The binder covered a surface of the BppU N-terminal domain-containing protein made up of its N-terminal segment, an exposed β-strand edge and part of a strand near its C-terminus.

Target sequence: MALKANITIDQGTTYSTSIDVTDDNGDPVDLTGYTGAAQLRKHYTSTNAHAFAVSIANAAGVVTLSMTANTTGNIVAGRYVYDCELTDPQGTVSRLIEGIVTVTPQVTR

Starting nanobody (VHH) sequence: QLQLVESGGGLVQAGGSMRLSCAASRNTIDDSMGWHRQAPGKQRELVAKIYFHLTLYADSVKGRFTISRDNTKNTVYLQMNSLKVEDTAVYYCAALDQDSYDDYWGQGTQVTVSS

In silico complex, binder last:
């Protein structure tokens, strides 16, 4: 089950957020060998996407999603859908986080 | 209809600690529960979320704030340590319904951090 979170990105600003993954005992899950990909799109079927950078702190069980100010500045303000998928070392794909992104318009350019 | 009631806000000196509580009118174990905040003149921002074994923190609070829940009391907590003046805001409890993606909001509680 993916974490469902609605987030706001201020257009033209740097965005970053981190997700901690733990097991039933509350211990960090070792994410060694995992890779991640995360995108936002206007609609689930849209061909245009903006990618988050995904970094994984393996033994700490932390996944960080980020976007540079240049990338967020090139996103038309509005409402988007997003998710992050993780791929384990065996190639199994799961969804980590999903939801709505609201990109707020910038004034300074 | 889900009702969320925040408590625990107030005035605190920089470097201090405070714990916010959010009481829910029903069991929320299947909901993504979280805290958002809004400082004057700024957009409401996500601070922390919890859903089963997943927790999310904004970078600005990671390492200082801890979200937790007590399912027997239908209550979500935000432990805020090492508070900074920049943490001054109205803090809102939120529940995200799994099926609709609609947020349910509390009324908010003011946190003021003085230097």
């Amino acid at each position: 089950m993916a974490l469902k979170a609605n987030i706001t990105i201020d257009q033209g600003t740097t965005y970053s957020t981190s997700i901690d993954v733990t097991d039933d005992n509350g211990d960090p899950v070792d994410l060694t060998g995992y890779t991640g990909a995360a995108q936002l799109r206007k609609h689930y079927t849209s061909t245009n996407a903006h990618a988050f950078a995904v970094s994984i702190a393996n033994a700490a069980g932390v996944v960080t999603l980020s976007m540079t100010a240049n990338t967020t500045g090139n996103i038309v303000a509005g409402r988007y859908v997003y998710d992050c998928e993780l791929t384990d070392p065996q190639g199994t794909v799961s969804r980590l986080i999903e939801g709505i992104v609201t990109v707020t318009p910038q004034v300074t350019r | 209809q889900l009702q969320l009631v925040e408590s625990g806000g107030g005035l605190v000196q920089a470097g201090g600690s405070m714990r916010l509580s959010c009481a829910a009118s029903r069991n929320t174990i299947d909901d993504s529960m979280g805290w958002h905040r809004q400082a004057p003149g700024k957009q409401r921002e996500l601070v922390a979320k919890i859903y089963f074994h997943l927790t999310l923190y904004a970078d600005s609070v990671k390492g200082r704030f801890t979200i937790s829940r007590d399912n027997t009391k239908n209550t979500v907590y935000l432990q805020m340590n090492s508070l900074k003046v920049e943490d001054t805001a109205v803090y809102y409890c939120a529940a995200l319904d799994q099926d609709s993606y609609d947020d349910y909001w509390g009324q908010g509680t003011q946190v003021t951090v003085s230097s």

Residues are numbered sequentially along each chain, not by an antibody scheme. The binder's CDR2 paired backbone to backbone with target Ser18, Asp20 and Thr22, and laid side chains against target Leu3, Ile19 and Val21. CDR3 mainly met target Lys4 through Asn6.

All structures and outcomes here were predicted computationally, and none has been tested experimentally. Each variant was built on and compared with the template, meaning the best design up to that point.

## Variant 1: Leu56→Arg

Binder Leu56, in CDR2, rested against target Leu3 and Ile19. Carrying Leu56→Arg, the binder was predicted to bind far worse than the template. It could not be placed reliably, probably because a long, charged side chain fitted this hydrophobic patch poorly.

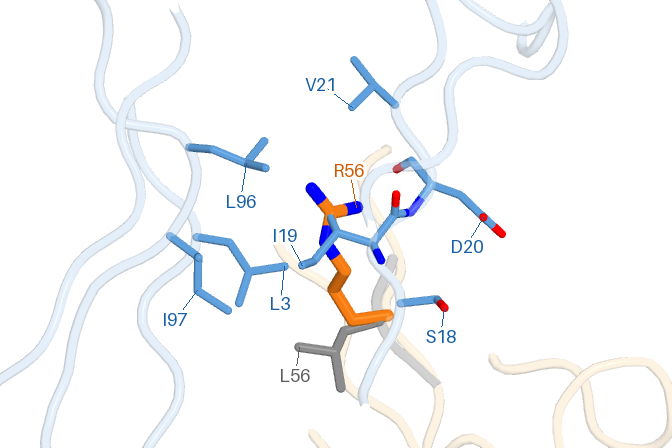
Leu56→Arg overlaid on the template's pose near target Leu3 and Ile19, with the old side chain gray, the new one orange and target residues blue. The close-ups each come from a single predicted structure, whose polar contacts are dashed; a bond that most other predictions lack is treated as absent in the text.

## Variant 2: Tyr51→Ile

Tyr51→Ile replaced a CDR2 ring that lay against target Met1, Ala2 and Leu3. The predicted outcome for binding was a steep decline. No dependable complex emerged, suggesting that the target's N-terminus needed the broad face of the ring.

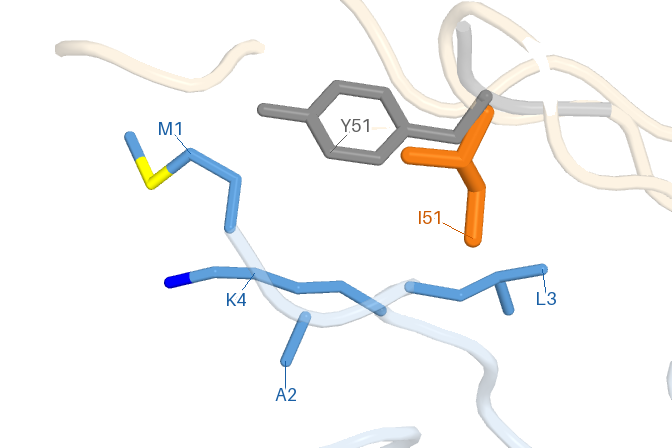
Tyr51→Ile overlaid on the template's pose, beside target Met1 through Lys4.

## Variant 3: Leu96→Arg

Binder Leu96, in CDR3, touched target Lys4 and Ala5. Given Leu96→Arg, the variant was expected to fall far short of the template. Its position on the target was uncertain; arginine may have been too long, or repelled by the positive charge of Lys4.

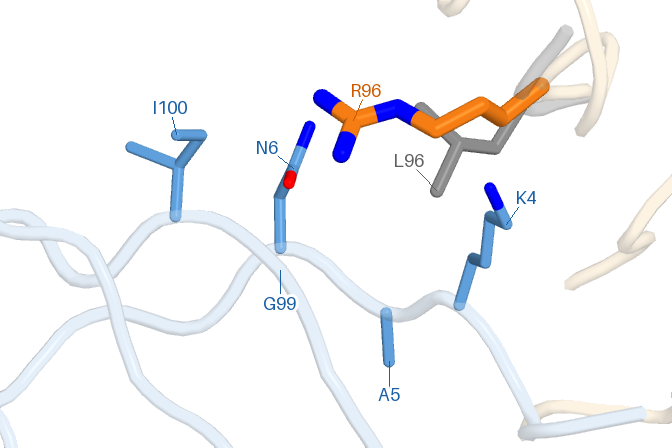
Binder Leu96→Arg overlaid on the template's pose, near target Lys4, Ala5 and Asn6.

## Variant 4: Thr55→Arg

Binder Thr55, in CDR2, shared a backbone hydrogen bond with target Asp20. The Thr55→Arg variant bound far better in the prediction and became the template. That bond persisted, and binder Asp59 gained a backbone bond to target Ser16, although binder Gln98 lost its bond to target Lys4. A positive charge near Asp20 may have helped, but no salt bridge from Arg55 appeared.

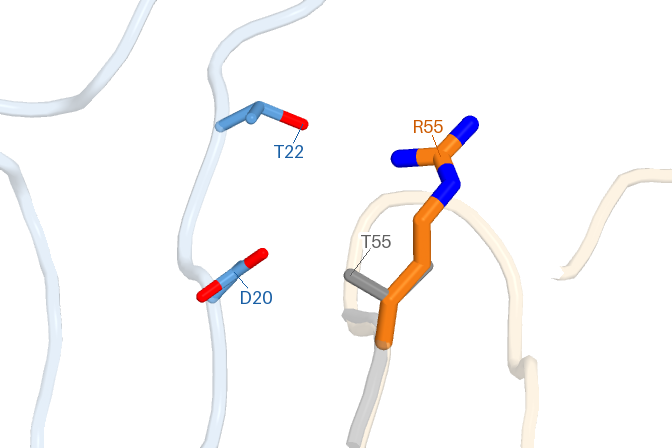
Thr55→Arg with target Asp20 and Thr22.

## Variant 5: Leu54→Gly

Binder Leu54, in CDR2, nestled among target Leu3, Val21 and Leu96. With Leu54→Gly, modelled binding was far weaker than the template's. No credible pose remained, plausibly because glycine left this hydrophobic site empty and loosened the paired strand.

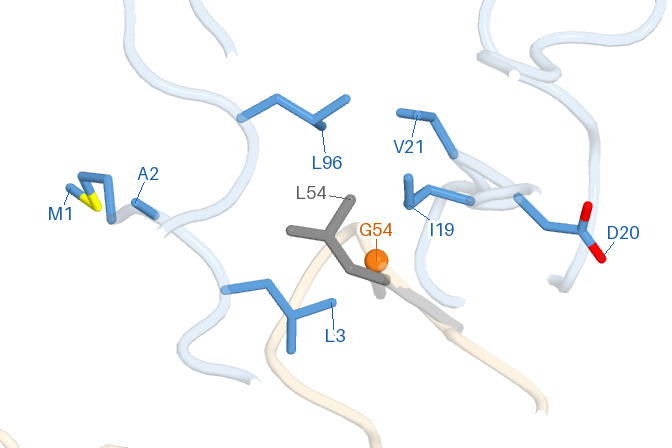
Leu54→Gly with target Leu3, Val21 and Leu96.

## Variant 6: Leu56→Ile

Leu56→Ile put an isomer in place of the CDR2 leucine touching target Leu3 and Ile19. The computed result was a large loss of binding, with no reliable placement. Hydrophobicity alone was apparently insufficient, and branching closer to the backbone may have spoiled the fit.

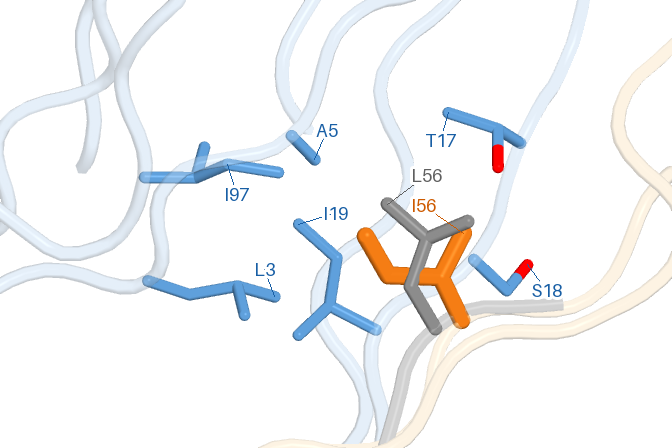
Leu56→Ile with target Leu3, Ala5 and Ile19.

## Variant 7: Asp97→Glu

Binder Asp97, in CDR3, had no lasting contact with the target. Given Asp97→Glu, the variant was expected to surpass the template, and the substitution was carried forward alongside Arg55. Binder Glu97 and Gln98 both gained backbone hydrogen bonds to target Lys4, while binder His53 and Leu96 settled against target Thr22 and Ala5, respectively. The benefit probably came from a better seated loop rather than from a direct carboxylate contact.

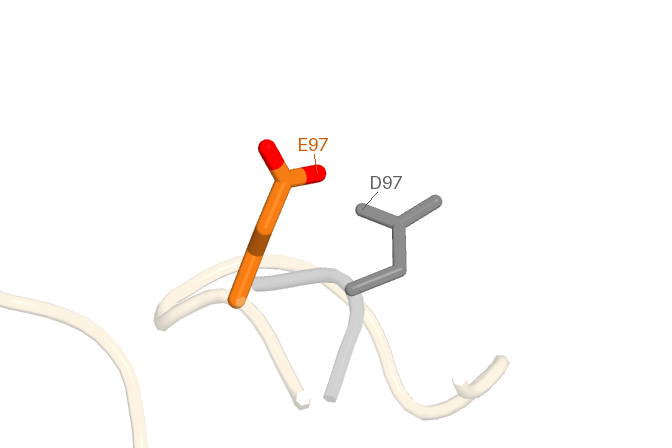
Asp97→Glu, with no target residue near enough to be drawn.

## Variant 8: Leu54→Ile

In this template, binder Leu54 touched target Leu3, Ile19, Val21 and Leu96. The Leu54→Ile variant was predicted to bind far worse. Isoleucine still reached target Leu3 and Leu96 but lost Ile19 and Val21, so its β-branched shape seemed unable to fill the strand side of the site.

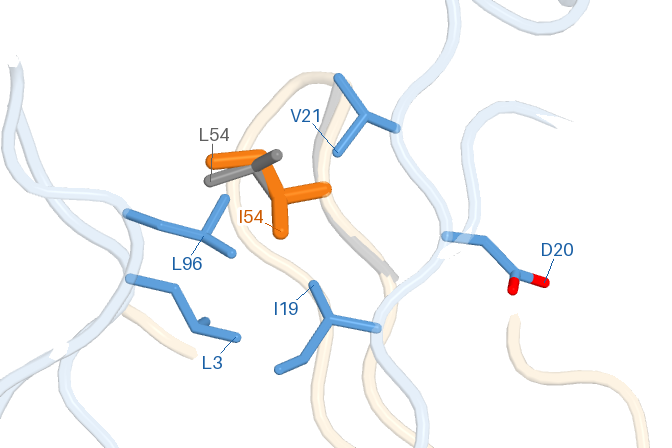
Leu54→Ile with target Leu3, Ile19, Val21 and Leu96.

## Variant 9: Leu56→Ile

Binder Leu56 still lay against target Leu3 and Ile19. Carrying Leu56→Ile, now in the presence of Glu97, the binder was modelled as binding far worse than the template. It again lacked a trustworthy pose, suggesting that the change in CDR3 could not offset a poor fit in CDR2.

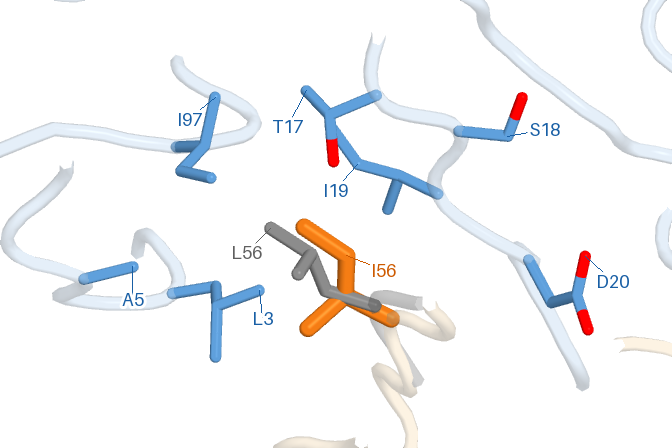
Leu56→Ile with target Leu3, Thr17 and Ile19.

## Variant 10: Ser100→Trp

Ser100→Trp enlarged a CDR3 residue whose backbone hydrogen-bonded to target Lys4. The predicted outcome was a decline in binding. The bond survived, but neighbouring binder Tyr101 lost contact with target Gly99 and Ile100, perhaps displaced by the bulky indole.

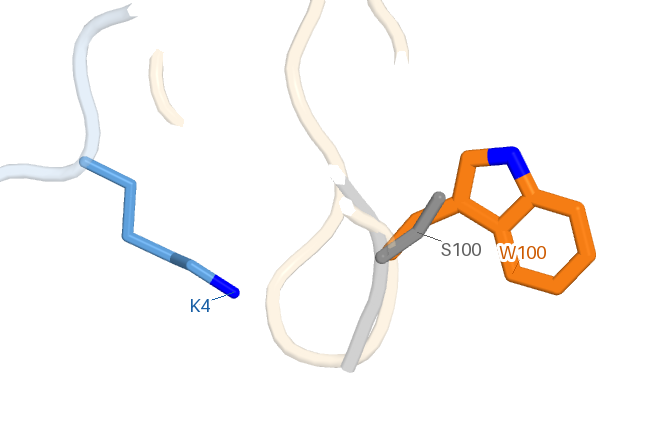
Ser100→Trp with target Lys4.

## Variant 11: Asp103→Gln

Binder Asp103, in CDR3, hydrogen-bonded to target Asn6. Given Asp103→Gln, the variant was expected to bind far less well than the template. Glutamine held no stable contact, binder Tyr101 lost its own bond to Asn6, and binder Ser32 and Leu96 lost packing on target Lys4 and Ala5. New contacts from binder Arg55 to target Thr22 and binder Gln98 to Lys4 did not compensate. The short carboxylate had probably anchored the loop.

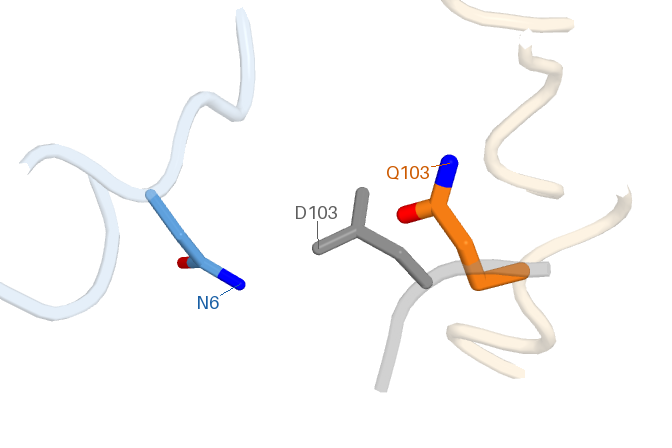
Asp103→Gln with target Asn6.

## Variant 12: Leu54→Val

Binder Leu54 spanned target Leu3, Ile19, Val21 and Leu96. The Leu54→Val variant had far weaker computed binding. Valine touched only Leu3 and was probably too short to reach across the site.

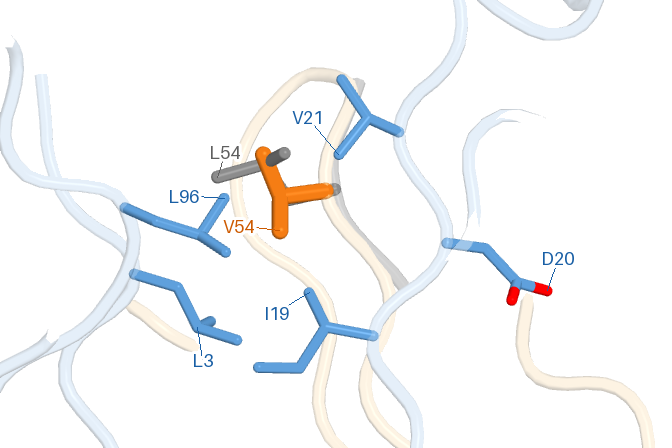
Leu54→Val with target Leu3, Ile19, Val21 and Leu96.

## Variant 13: Tyr51→Ile

Binder Tyr51 still covered target Met1, Ala2 and Leu3. Carrying Tyr51→Ile alongside Arg55 and Glu97, the binder was predicted to bind far worse than the template. Once more it could not be positioned with confidence, so those substitutions had apparently not made the ring dispensable.

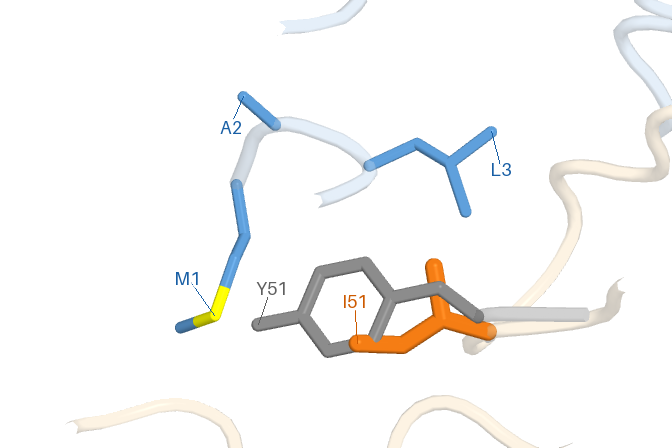
Tyr51→Ile with target Met1, Ala2 and Leu3.

## Variant 14: Gln98→Asn

Gln98→Asn shortened a CDR3 residue whose backbone bonded to target Lys4. The modelled outcome was essentially no change in binding, and the template kept glutamine. Asparagine made the same bond, which presumably depended little on side-chain length.

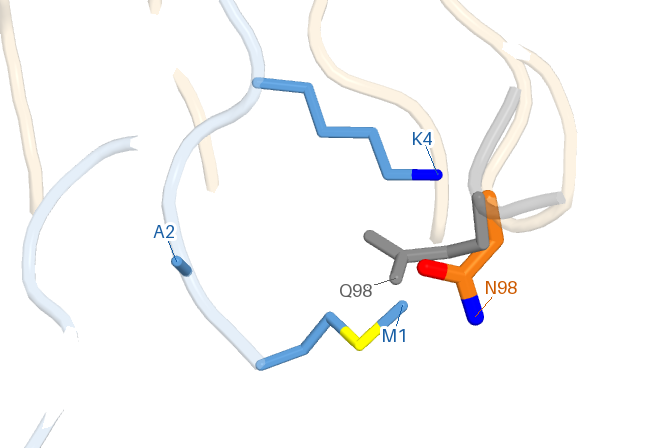
Gln98→Asn with target Met1, Ala2 and Lys4.

## Variant 15: Leu54→Phe

Leu54→Phe introduced a ring where the binder's leucine met target Leu3, Ile19, Val21 and Leu96. The variant was expected to fall far below the template in binding. No well-defined complex resulted; the rigid ring was probably too large for the space.

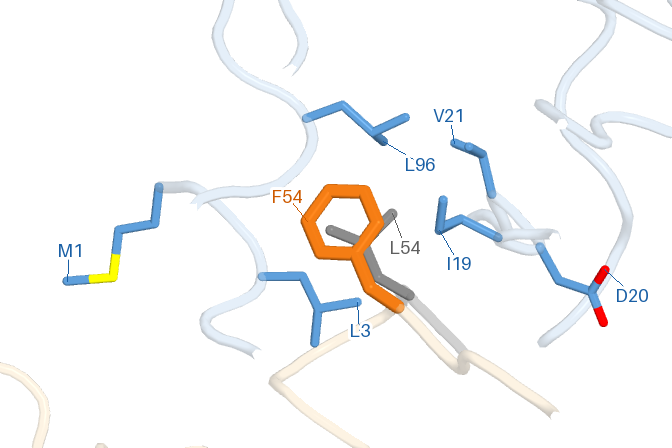
Leu54→Phe with target Leu3, Ile19, Val21 and Leu96.

## Variant 16: Leu56→Trp

Binder Leu56 sat on target Leu3 and Ile19. The Leu56→Trp variant bound far worse in the prediction. Its pose was unresolved, possibly because the indole held CDR2 too far from the target strand to pair.

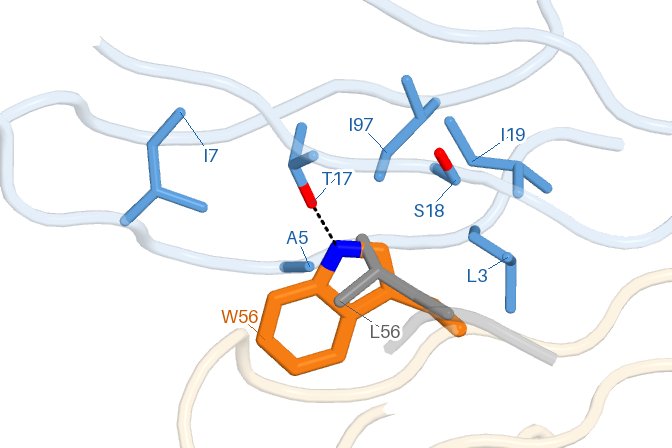
Leu56→Trp with target Leu3, Ile7, Ile19 and Ile97.

## Variant 17: Leu54→Trp

Binder Leu54 occupied the site lined by target Leu3, Ile19, Val21 and Leu96. With Leu54→Trp, computed binding was far poorer than the template's. As with phenylalanine, no reliable arrangement was found, and crowding was the likely cause.

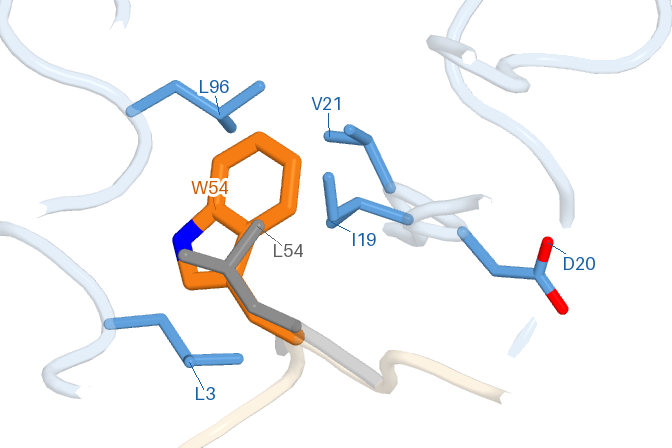
Leu54→Trp overlaid on the template's pose, among target Leu3, Ile19, Val21 and Leu96.

## Variant 18: Leu96→Asn

Leu96→Asn placed a small amide in CDR3, where leucine had touched target Lys4, Ala5 and Asn6. The predicted outcome was an improvement in binding, and the substitution was kept. Asn96 touched only Lys4; binder Tyr101 gained packing against target Glu98, while binder Lys49 lost contact with target Ala5. These contacts did not clearly explain the gain, though a compact, neutral, polar group may have suited this loop better than leucine or arginine.

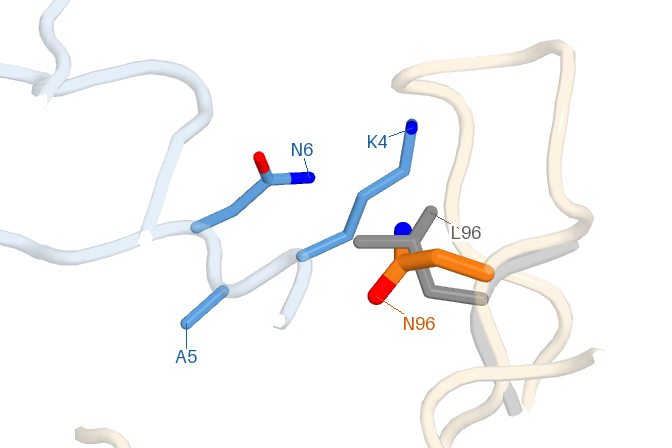
Binder Leu96→Asn with target Lys4, Ala5 and Asn6.

## The resulting design

The best design combined Thr55→Arg, Asp97→Glu and Leu96→Asn, and was predicted to bind far better than the starting nanobody, with a confidently modelled interface.

Final sequence: QLQLVESGGGLVQAGGSMRLSCAASRNTIDDSMGWHRQAPGKQRELVAKIYFHLRLYADSVKGRFTISRDNTKNTVYLQMNSLKVEDTAVYYCAANEQDSYDDYWGQGTQVTVSS

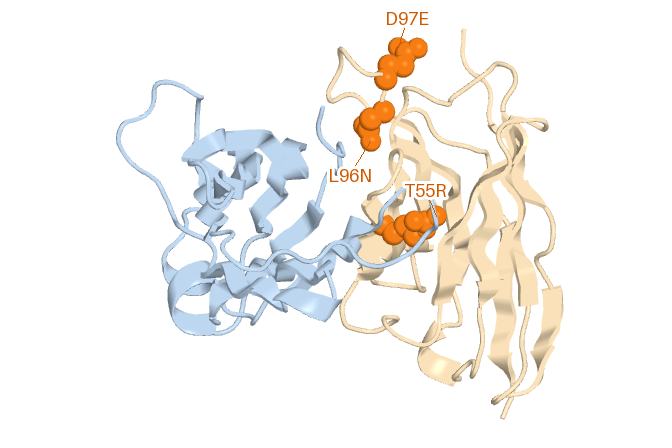
The whole final complex, with the target pale blue, the binder pale orange and the side chains of Arg55, Asn96 and Glu97 as orange spheres.

## What the target wants from a binder

The predictions favored a CDR2 whose backbone, from His53 to Tyr57, paired with the target strand, and whose side chains closely fitted the hydrophobic surface around target Leu3 and Ile19. That meant leucine at binder positions 54 and 56. Smaller, β-branched or aromatic replacements at 54, and β-branched, aromatic or positively charged ones at 56, all sharply reduced predicted binding. Tyrosine was strongly preferred to isoleucine at binder position 51, over the target's N-terminus, and arginine to threonine at 55, beside target Asp20.

In CDR3, the predictions favored polar residues and backbone hydrogen bonds along target Lys4 through Asn6. The preferred binder residues were Asp103 to hold target Asn6, glutamate at 97 and a small neutral amide at 96, while position 98 accepted either glutamine or asparagine. The substitutions to avoid were arginine at 96, glutamine at 103 and tryptophan at 100, the last two of which also disturbed the modelled contacts of binder Tyr101.